# Substitutions in a minibinder against Rhizopus Vps25

The target was vacuolar protein-sorting-associated protein 25 (Vps25) from Rhizopus.

Target sequence: MYVRQVTESTWKSQAFEWESIILSYARHKHLFRLELHNATTANSGYDIFENKKINRRLSFEALQDIIEEMVKKGTAEWEGGPKGSKTEAYLYWHTPEEWANLIWNWINETGQNDQIVTYYEIAHGELAEGQEFYDIDHNVLDKALNVLGTDEDSMGVKFFQ

Starting binder sequence: DDDDDDDDDEEIIELMRATVEELLRAFNEVLKDDKDNDDDDEIINFLLEFIIMFMLLLEELEQ

Folding the sequences together gives this model.
Amino acid sequence: MYVRQVTESTWKSQAFEWESIILSYARHKHLFRLELHNATTANSGYDIFENKKINRRLSFEALQDIIEEMVKKGTAEWEGGPKGSKTEAYLYWHTPEEWANLIWNWINETGQNDQIVTYYEIAHGELAEGQEFYDIDHNVLDKALNVLGTDEDSMGVKFFQ
Amino acid sequence: DDDDDDDDDEEIIELMRATVEELLRAFNEVLKDDKDNDDDDEIINFLLEFIIMFMLLLEELEQ
């Protein structure tokens, strides 16, 4: 316990710094999901969990603990929920509410009020090119549009998959 | 358990943390100004390499 207390204070500081790294990296790479086994495998496609010059890599268990702290803060969410496998997570470099606001502003700016807007048009449509939500994960989009659904009548927009 | 050697290690750890914080600040500042500039990608990757090096070393030192 006493050793845990010293390392616990240090651990929380490191977890906070890892959260910042992960979210900034995800925003830069437009990464919506993280599969932890792949991320902690040697020569993964992720540049932030390994440094080959010093021959060090973040372990699966350490990454899992970092993601767990992020889930407690609302900056990540386990696929399959808190009682699932805890092997894949959504990374909320924008929360579903923030995504909803971005999409809503885009709808207004492009004159799409009082229209039917498909998931495809939001994530991959020609009008959405250059928007931060372009190529958004389908499940993250669904969560964002559920937030908008509570204000759907005031916007006059209907969303179809 | 010795009072002298432990204090020196904590100073090194705190210096490394301060360095990570400054590198993260620079990293996030570059990301704010990124308007599809390819030179920024090289700076981003360079900063990440050092940030990740320090983070991984800190985990080892604070075991």

All structures and binding effects described here came from computation, not measurement.

## R17H + E49D

Given R17H + E49D, the binder was predicted to bind the target better. In the binder's first helix, R17 had formed a hydrogen bond to target S13, whereas H17 lay against target Q14 and E17 and hydrogen-bonded to the latter. The compact, polar ring may have suited this stretch of target helix. In the second helix, D49 gave up packing against target K53 but kept the salt bridge to it and a backbone hydrogen bond to target N51. The variant became the parent, the best design so far and the basis for further substitutions.

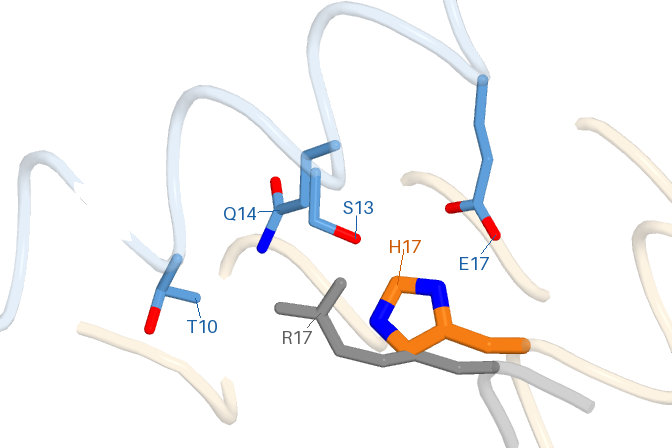
R17H beside target S13, Q14 and E17, with the old side chain in gray, the new one in orange and target residues in blue. The close-ups each come from a single predicted structure, whose polar contacts are dashed; the text follows the consensus of the predictions, so the two can differ.

## L56V + E62Y

Predicted engagement of the target by the L56V + E62Y variant waned sharply, and no reliable binding mode emerged. In the parent's second helix, L56 had nestled among target W18, E50, R56 and L58, while E62 had touched target T10 and hydrogen-bonded to Q14. Valine may have been too short to fill the first site, or tyrosine too bulky for the second. The parent was retained.

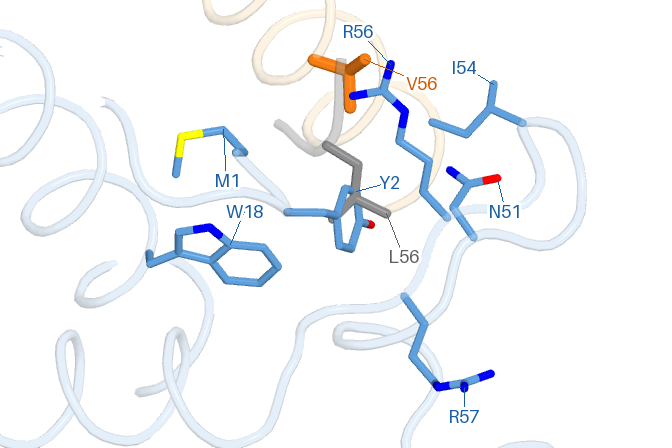
L56V with target W18, N51, I54 and R56.

## L24V + L31I

The pair evaluated next was L24V + L31I, and the result was predicted to be a far looser binder than the parent, with no dependable placement on the target. Along the binder's first helix, L24 had met target I21, and L31 had met target S24 and H28. Both replacements were hydrophobic like leucine, so reach or shape may have mattered more than polarity. Neither was kept.

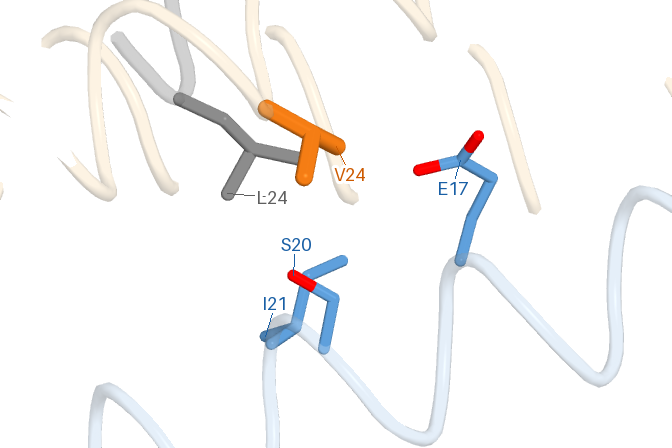
L24V with target E17, S20 and I21.

## E21R + I52V

With E21R + I52V, the binder was expected to bind better. Binder E21 had placed a negative charge close to target E17. R21 turned that likely repulsion into a salt bridge, rested against target F16 and E17, and hydrogen-bonded to S13. In the second helix, the smaller V52 kept contact with target I48 but no longer reached W18 or I21. Elsewhere, binder L24 gained contact with target S20, and binder D49 and L56 made new contacts with target N51.

Charge reversal was the most natural explanation, although the substitutions were not tested separately. This variant became the parent.

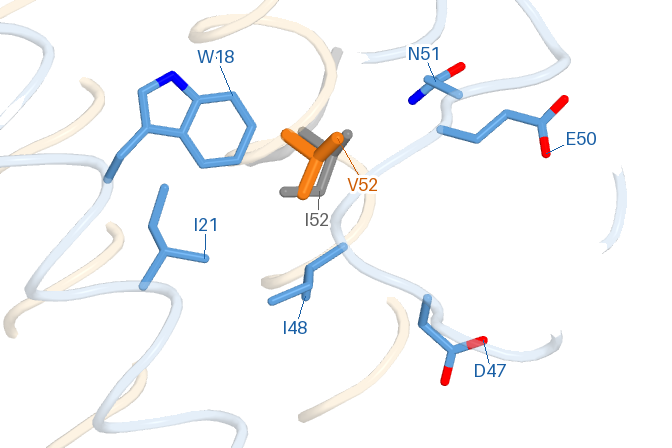
I52V with target W18, I21 and I48.

## N28E + L56F

Modelled engagement by the N28E + L56F variant persisted essentially unchanged. Binder E28 preserved the asparagine's hydrogen bond to target S24. F56 occupied much the same site as leucine, trading target E50 for I54 and R57. Binder E59 gained a salt bridge to target R56, but binder L57 and E60 lost their packing against target I54 and R56, respectively. The site appeared to accept a ring without clear benefit, and the parent stayed.

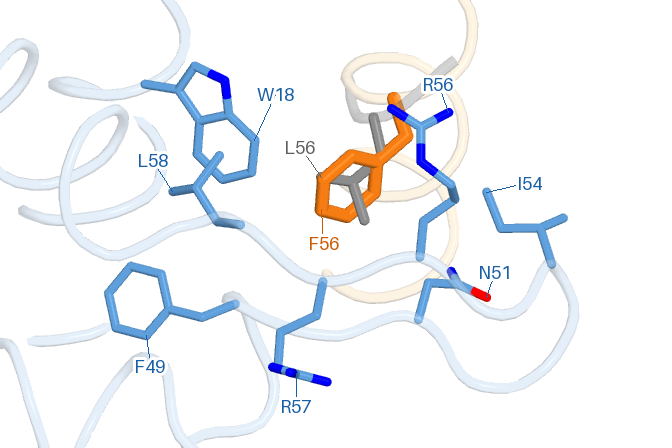
L56F among target W18, N51, I54, R56, R57 and L58.

## L58H + E62Y

When L58H + E62Y was evaluated, it gave a far looser predicted binder than the parent, and its position on the target was uncertain. Near the binder's C-terminus, L58 had only grazed target Q14 and E17, whereas E62 had hydrogen-bonded to Q14 and touched T10. E62Y had now appeared in two sharply weakened variants, suggesting that tyrosine fitted poorly there, though its partners could also have contributed. The pair was discarded.

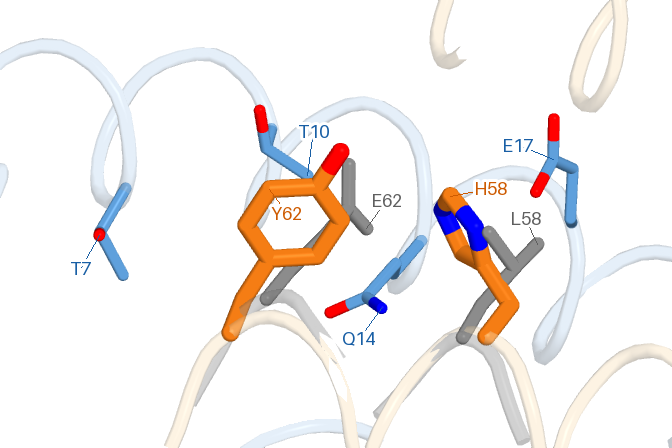
E62Y and L58H near target T10, Q14 and E17.

## V20G + F27E + D49Q + V52H

Given V20G + F27E + D49Q + V52H, the binder was predicted to bind far worse, and no credible complex was obtained. Binder V20, F27 and V52 had supplied nonpolar surface against target E17, S24 and I48, respectively, and D49 had paired with target K53. The variant removed that charge pair, made two hydrophobic positions polar, and put helix-destabilizing glycine into the first helix. Any of these could have been responsible. The parent was retained.

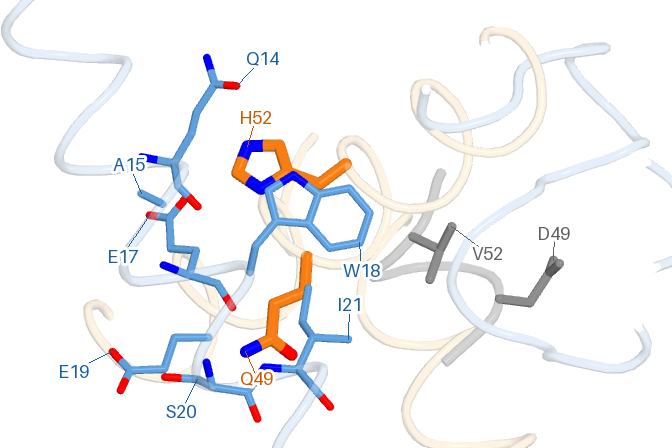
V52H and D49Q, with the variant laid onto the parent's pose and target E17, W18 and I21 drawn.

## N28F + N45S + I51L + L57I

Predicted engagement by the N28F + N45S + I51L + L57I variant fell steeply, leaving its binding mode unresolved. Phenylalanine at binder position 28 could not reproduce the hydrogen bond to target S24 that asparagine and glutamate had both made, a plausible cause. However, binder I51 and L57 had also touched target I21 and I54, respectively, and only N45 had lacked a steady partner. None of the substitutions was kept.

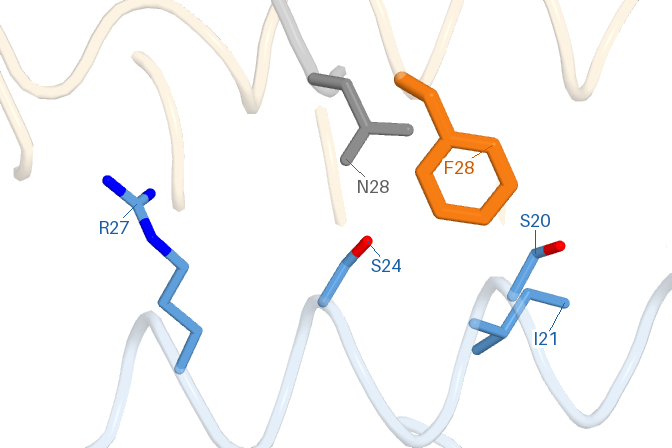
N28F with target S20, I21, S24 and R27.

## L31I + N45S + M55Y + E59K

The combination evaluated was L31I + N45S + M55Y + E59K, and it yielded a much looser predicted binder with no trustworthy pose. Binder M55 had fitted among target Q14, E17, W18 and I21, where a rigid tyrosine may have been hard to accommodate. Binder E59 had only brushed the target. L31I, facing target S24 and H28, and N45S had each appeared in an earlier weakened variant, so the cause remained ambiguous. The parent stayed.

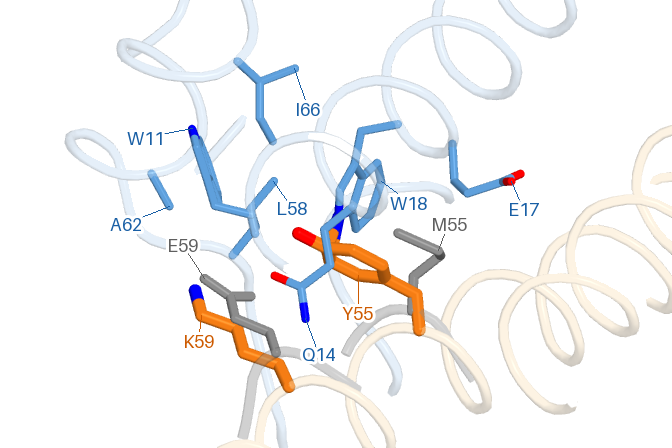
M55Y and E59K near target Q14, E17, W18, L58 and A62.

## D6E + F27Y + E59Q + E60D

With D6E + F27Y + E59Q + E60D, the binder was expected to bind better. Near the binder's N-terminus, the longer E6 reached target V3, where aspartate had made no steady contact. Y27 rested against target S24 as phenylalanine had, Q59 remained marginal, and D60 kept the salt bridge to target R56 while losing its packing there. These modest differences did not clearly explain the gain. All four substitutions passed into the new parent.

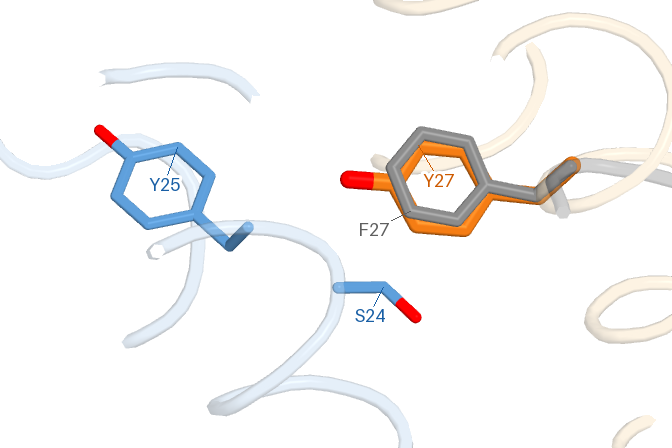
F27Y with target S24 and Y25.

## M55Q + L56F

Modelled engagement by the M55Q + L56F variant waned. Binder Q55 still touched target W18 and I21, and now hydrogen-bonded to E17 and the backbone of Q14. F56 sat much as it had in the N28E variant. Binder Y27 and Q59 gained hydrogen bonds to target H28 and W18, respectively, while binder H17 lost packing against target S13 and Q14.

Since L56F had been tolerated earlier, glutamine was the likelier cause: the added hydrogen bonds may not have repaid the cost of putting an amide beside hydrophobic side chains. The parent was retained.

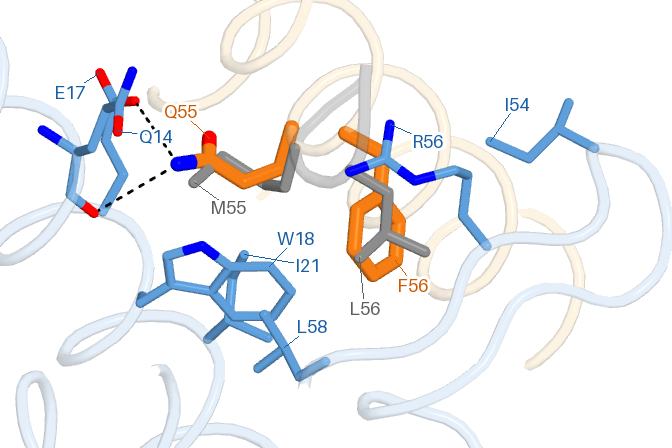
L56F and M55Q with target Q14, E17, W18, I21, I54 and R56.

## L48F + M53I + L56F + E62Q

Evaluation of L48F + M53I + L56F + E62Q gave a far looser predicted binder than the parent. Binder F48 added target I21 to its contacts with Y25 and I48, I53 added target N51 to I54, and F56 filled its usual site. However, Q62 made no hydrogen bond to target Q14, and binder L31, D49 and L57 lost interactions with target S24, N51 and I54, respectively. The reshaped side chains may have unsettled the binder's overall seating. The variant was discarded.

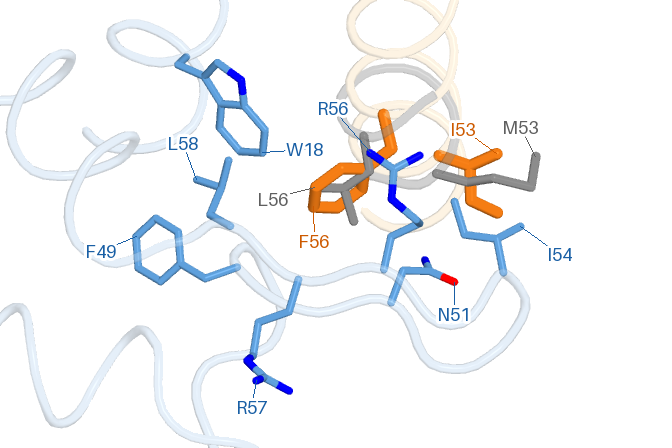
L56F and M53I near target W18, N51, I54 and R56.

## L31V + Q59A

Given L31V + Q59A, the binder was predicted to bind no differently. The shorter V31 kept target H28 but lost S24, and A59 barely reached target Q14. Binder Y27 gained contact with target Y25 and H28, including a hydrogen bond to the latter, perhaps offsetting the loss of binder R21's packing against target F16 and E17. The tolerance of valine argued against β-branching alone as the trouble in the L31I variants. The parent stayed.

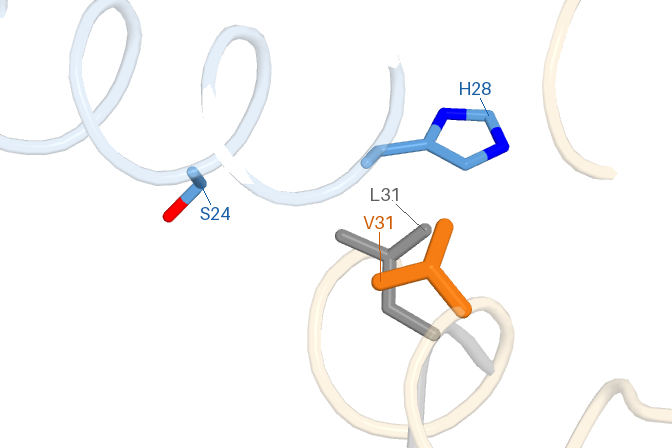
L31V with target S24 and H28.

## I51L + E62Q

Computed engagement by the I51L + E62Q variant held about level. Binder L51 met target I21 just as isoleucine had. Q62 touched target T10 and this time kept the hydrogen bond to Q14, suggesting that a negative charge was not essential there. Binder L56 lost contact with target N51 at no evident cost. The parent was retained.

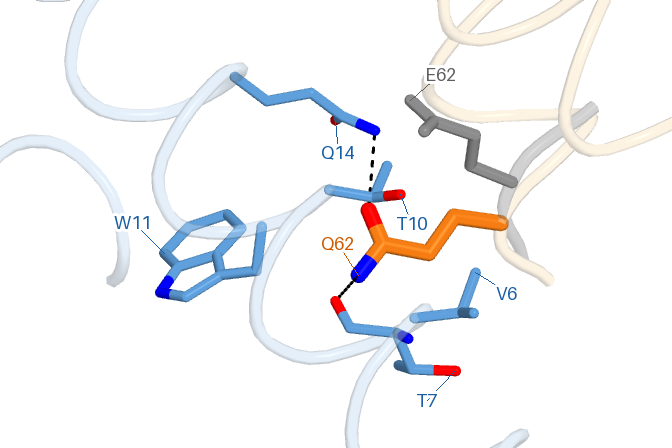
E62Q with target T10, W11 and Q14.

## D9E + I51F

The pair evaluated was D9E + I51F, and the result was predicted to be about as tight a binder as the parent. Binder E9 lost aspartate's faint contact with target R4, while F51 spanned target E17 and I21. Binder Y27 and L48 gained contact with target I21, but binder I44, M55 and L56 lost target H28, I21 and W18, respectively. The ring seemed to redistribute packing without improving it, and neither substitution was kept.

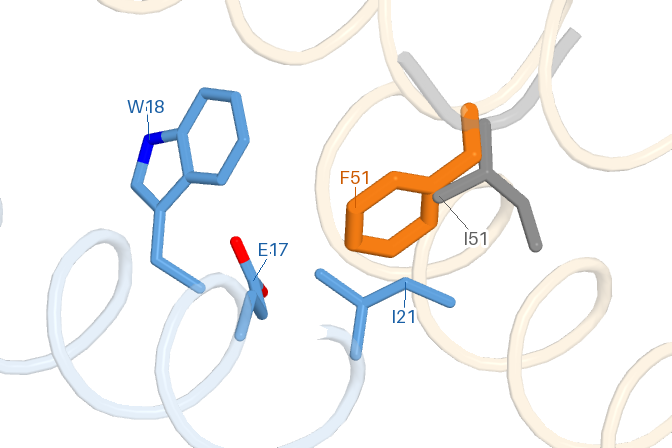
I51F with target E17, W18 and I21.

## E6Q + D9E + L31R + D41L

With E6Q + D9E + L31R + D41L, the binder was expected to bind worse. Binder Q6 lost target V3, and neither E9 nor L41 found a steady partner. R31 touched target H28 but not S24, while binder I44 and L48 lost target H28 and I48, respectively. Valine at position 31 had also lost S24 without penalty, so any harm from arginine more likely came from its charge or length. The parent stayed.

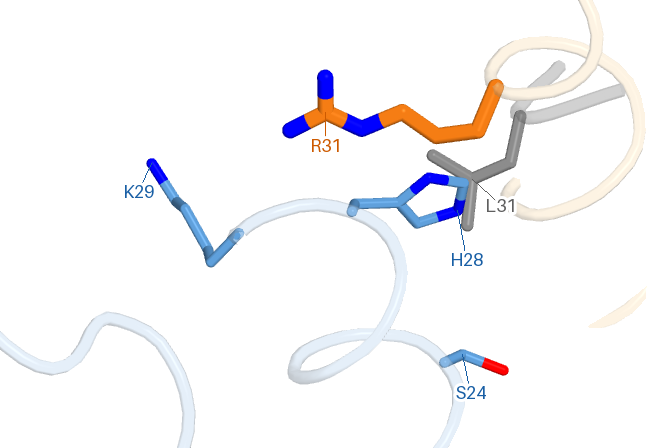
L31R with target S24, H28 and K29.

## R21A + D60E + L61P + E62Q

Predicted engagement by the R21A + D60E + L61P + E62Q variant waned. Binder A21 could not form arginine's salt bridge to target E17. E60 lost the salt bridge to target R56 and merely skimmed T7, while Q62 lost target T10 and Q14. Proline at binder position 61 made no steady contact and may have distorted the helix end, since E60 and Q62 had each engaged the target in other designs. New contacts from binder L56 and Q59 evidently did not compensate, and the variant was discarded.

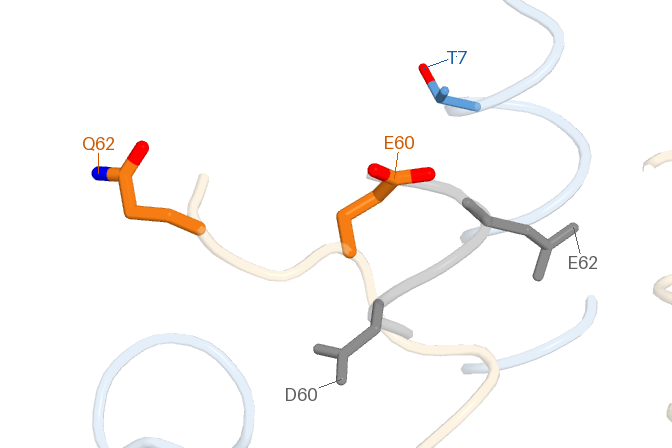
E62Q and D60E near target T7, with the parent laid onto the variant's pose.

## D41E + M55Q

Evaluation of D41E + M55Q gave a looser predicted binder than the parent. Binder E41 only grazed target H28 and K29. Q55 again touched target W18 and I21 and hydrogen-bonded to the backbone of Q14, but lacked methionine's packing against Q14 and E17. This second decline with M55Q, under a different partner substitution, strengthened the inference that the site preferred a nonpolar side chain. The parent was retained.

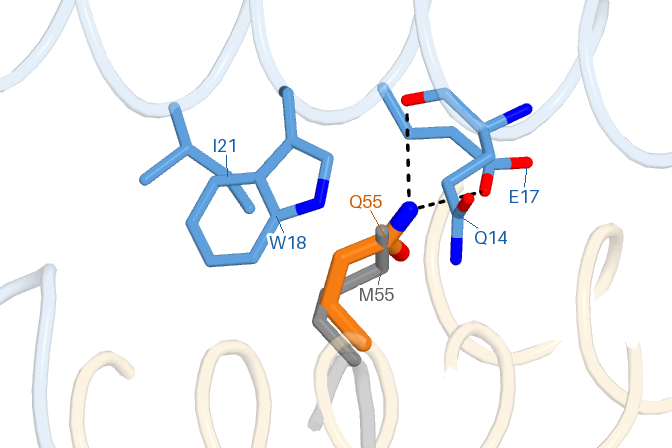
M55Q with target Q14, E17, W18 and I21.

## The final design and the target's preferences

The best design carried D6E + R17H + E21R + F27Y + E49D + I52V + E59Q + E60D. It was predicted to bind far better than the starting binder, through a confidently modelled interface.

Final binder sequence: DDDDDEDDDEEIIELMHATVRELLRAYNEVLKDDKDNDDDDEIINFLLDFIVMFMLLLQDLEQ

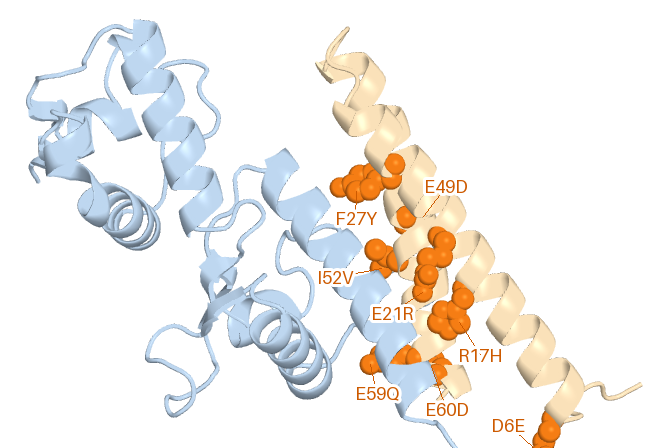
The final complex, with the target in pale blue, the binder in pale orange and side chains that differ from the start as orange spheres.

The predictions favored a hydrophobic center, with binder L24, L48, I51, V52, M55 and L56 covering target W18, I21, Y25 and I48, and binder M53 and L57 against target I54. Flexible methionine was preferred at position 55. Position 51 accepted leucine or phenylalanine, position 56 phenylalanine, and position 31, beside target H28, valine, all without gain.

Around that center, the predictions favored complementary polar groups: binder H17 and R21 facing target E17, acidic residues at binder positions 49 and 60 facing target K53 and R56, and hydrogen-bonding side chains at binder positions 28 and 62 facing target S24 and Q14. An aromatic residue at binder position 27 lay against target S24 in every improved variant.

The predictions argued against an acid at binder position 21, glutamine at 55 and tyrosine at 62, and more tentatively against tyrosine at 55, shortening L24 or L56, isoleucine or arginine at 31, phenylalanine at 28, and glycine or proline in the helices. Because every variant combined substitutions, each of these preferences remained an inference.